# Shaping a minibinder for a bacterial four helix bundle protein

The binder covers a mostly helical surface of its target, a bacterial four helix bundle protein, where nonpolar side chains lie among small polar groups and charged residues. The binder has 71 residues and faces this surface with its second and third helices and its tail.

Target sequence: MTYKDLDVWKEARVLVKLVYENLANFPKDEIFALQSQIKRAAVSIPSNIAEGSGRNHRKDSLQFFYIARGSAYELETQLFLSLDLGFINEETLNLLLNQIEIVRKTLSGLINYYKSKLESN

Starting binder sequence: SMTPEQRRQRAAEIVAEKYRANPSMTKQQIAALREDVFVDFLSAGLFDVDDMLGYMDAVAEELKPLGVDMR

Backbone model:
């Protein structure tokens, strides 16, 4: 089973696409600030899932999955800040948060699977 | 015009060039650089998300002769 077959990796890719499709209207002076940070946090999620899934050592894999989980929380925070600053509306926020929730729940399942394999003694 | 594979290779070469300019970078800093370059190419319309895996492989191959094991 490869990481390409993982539901969480597929859902993280959908999240990146939604982010890029829905943040085009940020003020131009935010391209190098909040918008850039949001895009980086979004890309970091599938990147770290892929990195962790490429390992044969499960303890190393978990470290990358924890980074991906942290990036999902970072992205969520930045989206709430974007709403507070008026850069996105509630409809856009809810669309992206729904996809983050799918990724977060699926990632939790992956993490628990790897943790259970380490605890199988 | 460049193929998707050629674009992935070009982006990987940029990562390697920046590493050579600062070879004291930690693995964490290299991974951040790799992500930054991917984001730049994605934002410029030169990549889509499906380029991520081939790009990461290309970066690993470019850095391997330089003694860097991307983990």
């Amino acid at each position: 089973m490869t990481y390409k077959d993982l539901d969480v990796w597929k859902e993280a890719r959908v999240l990146v696409k939604l982010v890029y499709e829905n943040l085009a209207n940020f003020p131009k002076d935010e391209i190098f600030a909040l918008q850039s940070q949001i895009k980086r946090a979004a890309v970091s999620i599938p990147s770290n899932i892929a990195e962790g899934s490429g390992r044969n050592h499960r303890k190393d894999s978990l470290q990358f999955f924890y980074i991906a989980r942290g990036s999902a929380y970072e992205l969520e925070t930045q989206l709430f800040l974007s709403l507070d600053l008026g850069f996105i509306n509630e409809e856009t926020l809810n669309l992206l948060l729904n996809q983050i929730e799918i990724v977060r729940k699926t990632l939790s399942g992956l993490i628990n699977y790897y943790k259970s394999k380490l605890e199988s003694n | 015009s460049m193929t998707p594979e050629q674009r992935r290779q070009r982006a990987a070469e940029i990562v390697a060039e920046k590493y050579r300019a600062n070879p004291s970078m930690t693995k964490q800093q290299i991974a951040a650089l790799r992500e930054d370059v991917f984001v730049d190419f994605l934002s410029a319309g030169l990549f889509d998300v499906d380029d991520m895996l081939g790009y990461m492989d290309a970066v690993a191959e470019e850095l391997k002769p330089l003694g860097v094991d991307m983990r």

All structures and binding outcomes here are computed predictions, not measurements. Each mutant is made from the best design so far, and every mutation is in the binder.

## 1. E35L and F38V

In binder helix 2, Glu35 rests against target Ser44, and Phe38 against target Val43. Is the E35L, F38V mutant predicted to bind less or more avidly than the starting design?

Result: Less avidly, so both mutations are dropped. Leu35 meets target Arg40, Val43 and Ser44, but Val38 only grazes Val43, and the binder's tail loses a hydrogen bond to target Arg55. Losing either the carboxylate or the aromatic ring could be responsible.

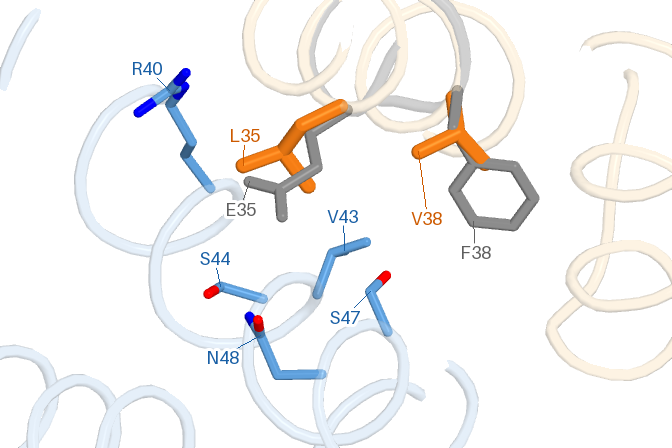
E35L and F38V near target Arg40, Val43 and Ser44, with old side chains gray, new ones orange and target residues blue. These views use one predicted model apiece and draw its polar contacts as dashes; a bond that most other predictions lack is treated as absent in the text.

## 2. S43D

Ser43, in binder helix 2, hydrogen-bonds to target Tyr20. Does S43D reduce the binder's predicted hold on the target?

Result: No, the modelled hold becomes firmer, and S43D is carried forward. Asp43 keeps the hydrogen bond and adds a salt bridge to target Lys39. A polar side chain with more reach than serine probably suits this spot.

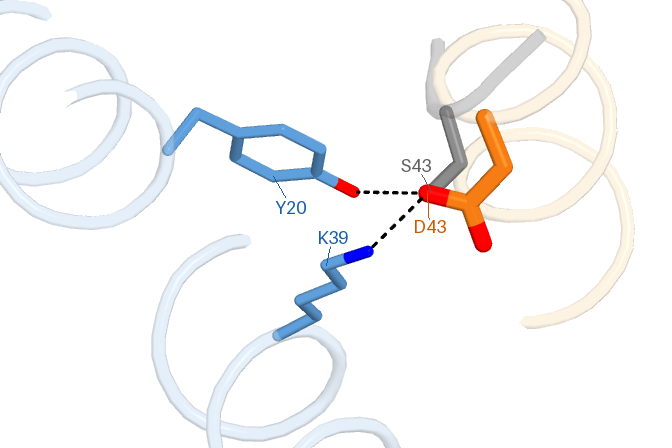
S43D beside target Tyr20 and Lys39.

## 3. V49D

Val49, in binder helix 3, nestles against target Arg13, Val16 and Lys17. Does V49D leave predicted binding better or worse than in the best design so far?

Result: Far worse, and valine stays. The mutant cannot be placed reliably on the target. Despite the positive charges nearby, this position probably needs nonpolar contact with target Val16 and the hydrocarbon stems of its basic neighbours, where burying a carboxylate would be costly.

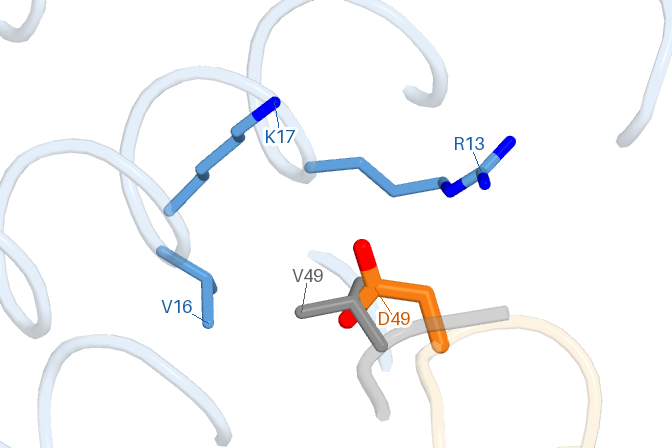
V49D with target Arg13, Val16 and Lys17.

## 4. M56N

Met56, in binder helix 3, lies across target Ser47, Ala50 and Glu51. Should we expect the M56N mutant to bind less or more avidly?

Result: Far less avidly, by prediction, so methionine remains. Asn56 hydrogen-bonds to target Ser47 but gives up the packing. A short polar group seems a poor substitute for a long, flexible side chain that covers target Ala50.

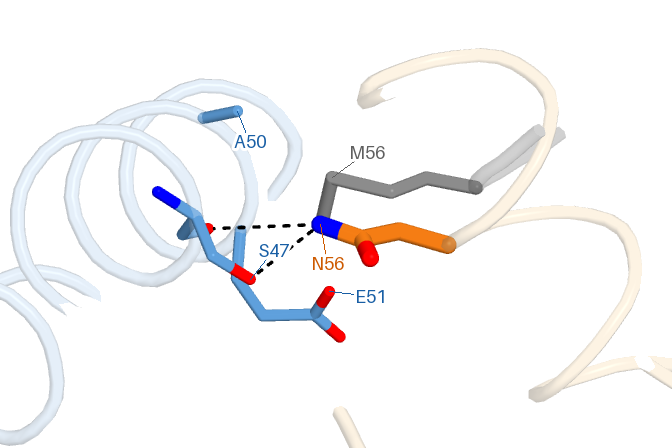
M56N near target Ser47, Ala50 and Glu51.

## 5. E35R

Binder Glu35 now hydrogen-bonds to target Ser44 and Asn48 and also touches Ser47. Does E35R loosen the modelled hold?

Result: Yes, the predicted hold is reduced, and the mutation is set aside. Arg35 still bonds to target Ser44 and leans on Arg40 and Val43, but the Asn48 bond is gone. Placing a positive charge next to target Arg40 may add to the cost.

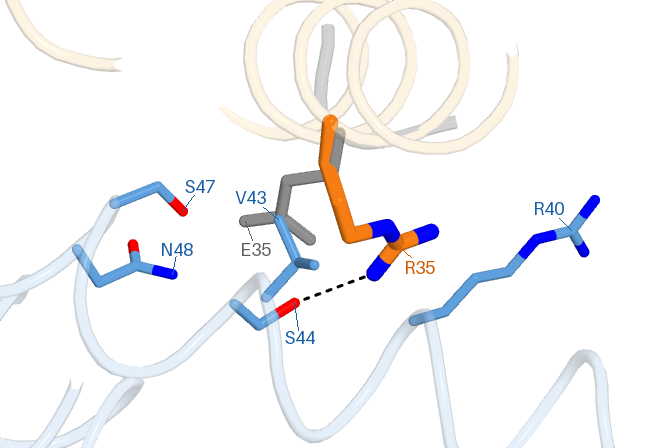
E35R among target Arg40, Val43, Ser44 and Asn48.

## 6. E35Y

The same helix 2 glutamate, with its bonds to target Ser44 and Asn48, becomes an aromatic residue. Does E35Y make computed binding better or worse?

Result: Far worse, so Glu35 is retained. No dependable bound arrangement emerges. Tyrosine can form hydrogen bonds, but its rigid, uncharged ring may be too bulky to use the glutamate's partners.

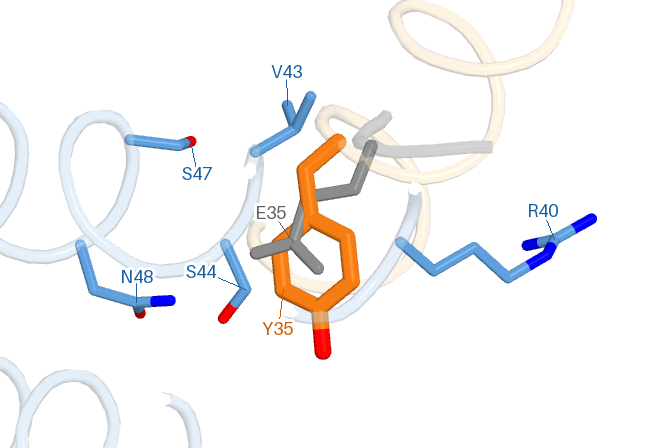
E35Y with target Arg40, Ser44, Ser47 and Asn48.

## 7. V39Y

Val39, in binder helix 2, contacts target Lys39, Arg40 and Val43. Is the V39Y mutant expected to bind less or more avidly than the best design so far?

Result: More avidly in the model, and V39Y is kept. Tyr39 has the same partners, and its ring plausibly covers their nonpolar portions more fully. Elsewhere, binder Asp50 gains a salt bridge to target Lys17 and binder Met52 reaches target Trp9, although binder Asp43 loses its bond to target Tyr20.

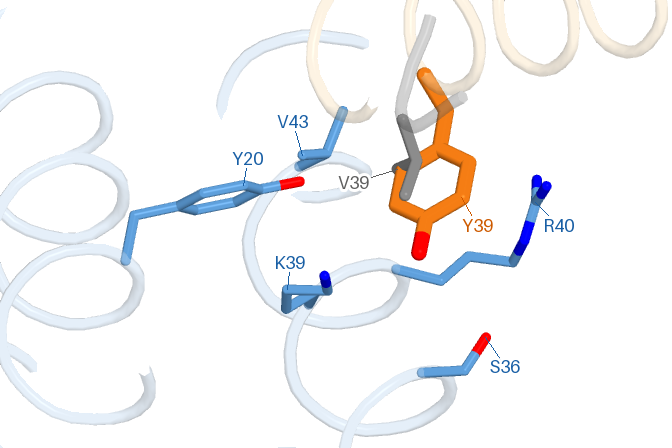
V39Y beside target Lys39, Arg40 and Val43.

## 8. E35A and M56A

Binder Glu35 currently touches target Ser44 and bonds to Ser47 and Asn48, while binder Met56 covers target Ala50. Do E35A and M56A together reduce the predicted hold?

Result: Yes, greatly, and neither is kept. The model finds no trustworthy placement for this mutant. Alanines probably strip both polar bonding from helix 2 and packing from helix 3, but their shares of the loss cannot be separated.

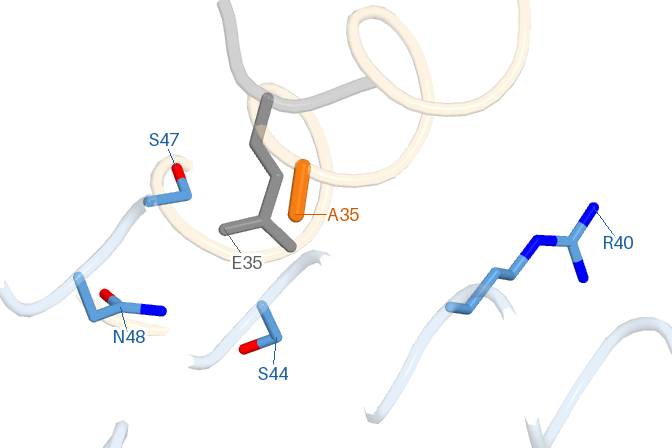
E35A near target Arg40, Ser44, Ser47 and Asn48.

## 9. A32R and G54P

Neither Ala32 in binder helix 2 nor Gly54 in helix 3 makes lasting contact with the target. Do A32R and G54P leave predicted binding better or worse?

Result: Better, and both go forward. Arg32 sits near the like charge of target Arg40, Pro54 has no consistent partner, and binder Met70 gains a backbone hydrogen bond to target Arg55. Contacts at the mutated positions do not explain the gain, and neither mutation can be credited alone.

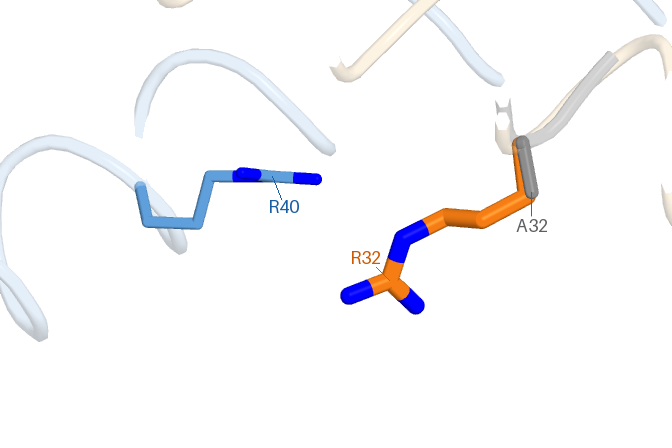
A32R with target Arg40.

## 10. R34W

Arg34, in binder helix 2, forms a salt bridge with target Glu51. Does the R34W mutant bind less or more avidly in the model?

Result: Far less avidly, by prediction, so arginine stays. Trp34 rests on target Ser47 but cannot replace the salt bridge, and binder Glu35 loses its own bridge to target Arg40. These losses apparently outweigh a new pairing of binder Lys27 with target Asp60.

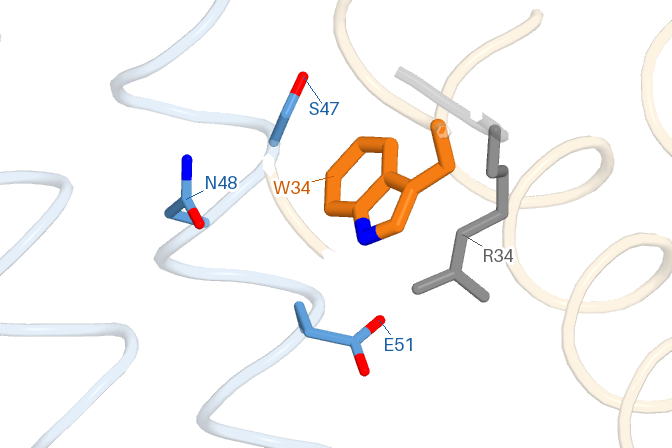
R34W near target Ser47, Asn48 and Glu51.

## 11. M52S

Met52, in binder helix 3, fits against target Trp9, Pro46 and Ser47. Does M52S weaken the computed hold?

Result: Yes, the predicted hold falls sharply, and Met52 remains. How the mutant would sit on the target is uncertain. Serine is probably too short and polar to fill the space beside the target's tryptophan and proline rings.

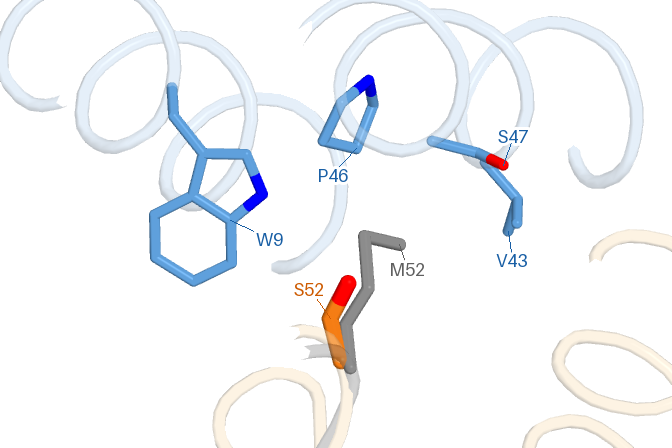
M52S laid onto the earlier design's pose, with target Trp9, Val43, Pro46 and Ser47.

## 12. V49L and R71G

Binder Val49 sits against target Arg13 and Val16, while Arg71, at the binder's end, only brushes target Gly54, Arg55 and Asn56. Do V49L and R71G make predicted binding better or worse?

Result: Neither; computed binding looks about equal, and the pair is not adopted. Leu49 keeps valine's partners, and Gly71 forms a hydrogen bond between its backbone and that of target Asn56. Position 49 seems to accept another aliphatic residue, though the mutations could offset each other.

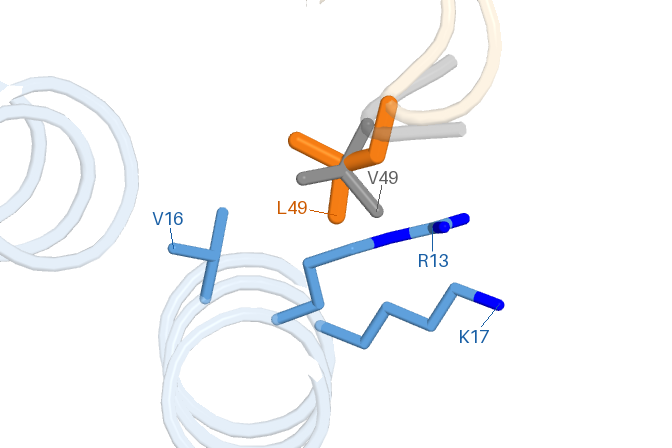
V49L beside target Arg13, Val16 and Lys17.

## 13. D43N

Asp43, in binder helix 2, pairs with the positive charge of target Lys39. Is the D43N mutant predicted to bind less or more avidly?

Result: About equally avidly, so Asp43 stays. Asn43 gives up the salt bridge but touches and hydrogen-bonds to target Tyr20, while binder Tyr39 gains a bond to the backbone of target Ser36. This suggests that negative charge is dispensable here when other polar contacts replace it.

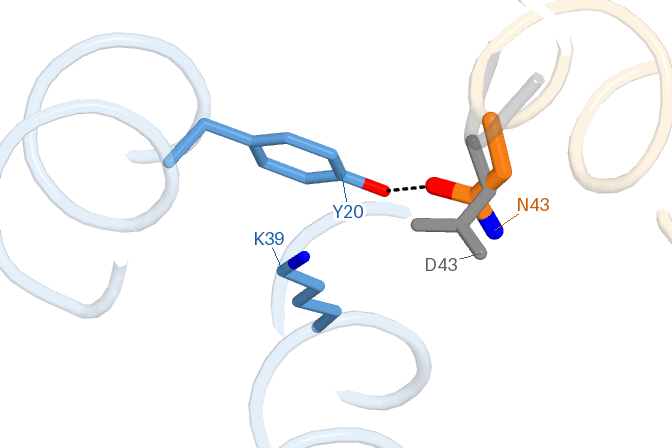
D43N with target Tyr20 and Lys39.

## 14. M70R

Met70, in the binder's tail, makes a backbone hydrogen bond to target Arg55. Does M70R reduce the expected hold?

Result: No, the predicted hold becomes firmer, and M70R is carried forward. Arg70 keeps that bond and adds one to the backbone of target Ala50, despite the like charge of Arg55 nearby. Binder Lys27 also gains a salt bridge to target Asp60. A long polar side chain may suit this edge better than methionine does.

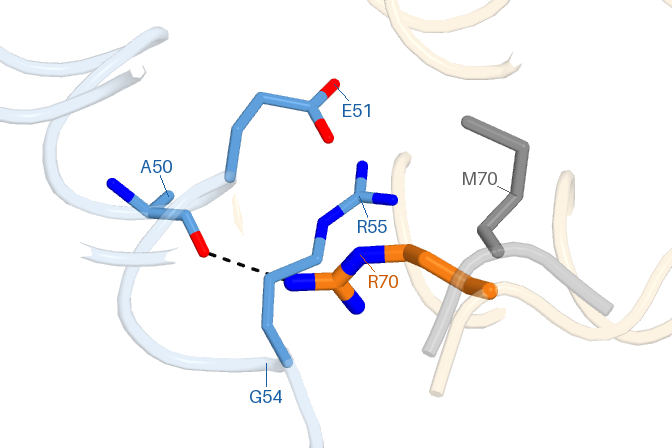
M70R near target Ala50, Glu51, Gly54 and Arg55.

## 15. E35D

Binder Glu35 now forms a salt bridge with target Arg40, bonds to Ser44 and Asn48, and touches Ser47. Does E35D leave modelled binding better or worse than in the best design so far?

Result: Far worse, and glutamate is retained. Asp35 manages only a hydrogen bond to target Ser47, and binder Ala31 loses contact with target Glu51 and Phe64. The charge is unchanged, so the likely cause is reach: aspartate is one carbon shorter.

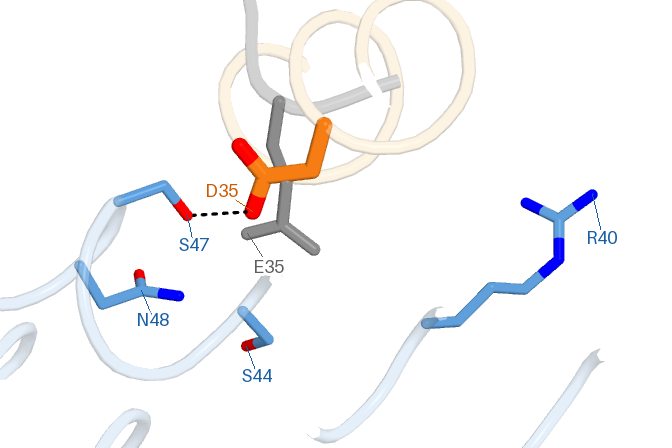
E35D among target Arg40, Ser44, Ser47 and Asn48.

## 16. R70E

In the binder's tail, Arg70 bonds to the backbone of target Ala50 and makes a backbone hydrogen bond to target Arg55. Is the R70E mutant expected to bind less or more avidly?

Result: About equally avidly in the model, so Arg70 stays. Glu70 keeps the bond to target Arg55, loses the one to Ala50 and approaches the like charge of Glu51. Neither positive charge nor the Ala50 bond therefore seems essential, and the contacts do not fully explain the advantage over methionine.

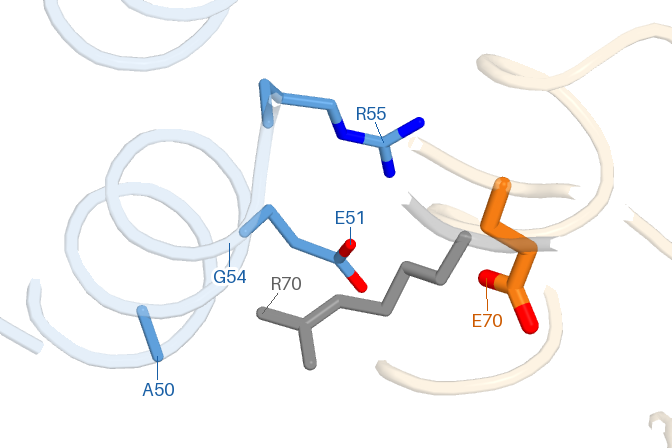
R70E with target Ala50, Glu51, Gly54 and Arg55.

## What this target wants from a binder

The best design overall is mutant 14, which carries A32R, V39Y, S43D, G54P and M70R. It is predicted to bind far better than the starting design, with a confidently modelled interface.

Final binder sequence: SMTPEQRRQRAAEIVAEKYRANPSMTKQQIARLREDVFYDFLDAGLFDVDDMLPYMDAVAEELKPLGVDRR

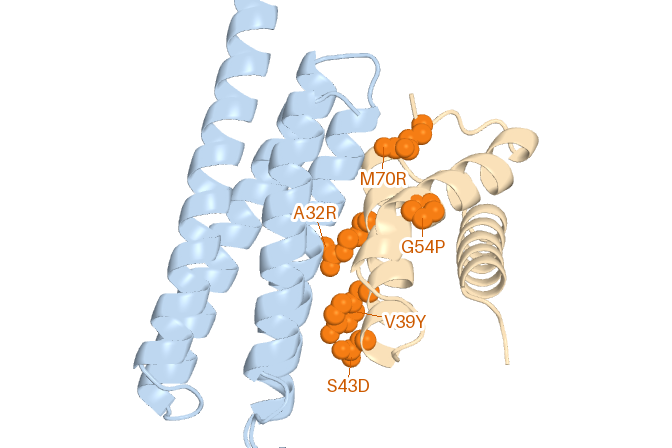
The whole final complex, with the target pale blue, the binder pale orange and side chains that differ from the start as orange spheres.

On binder helix 2, the predictions favor arginine at position 34, opposite target Glu51, and glutamate at 35, reaching target Arg40, Ser44 and Asn48. They prefer tyrosine to valine at 39, and accept aspartate or asparagine at 43, beside target Tyr20 and Lys39.

On helix 3, they favor nonpolar packing: an aliphatic residue at 49 against target Val16, methionine at 52 against target Trp9 and Pro46, and methionine at 56 over target Ala50. The tail looks more tolerant, taking a long side chain of either charge at 70. Binder Arg32 and Pro54 are supported only as a pair.

The predictions argue against shortening Glu35, reversing its charge or making it aromatic, against trading Arg34 for tryptophan, and against putting short polar side chains at binder positions 49, 52 or 56.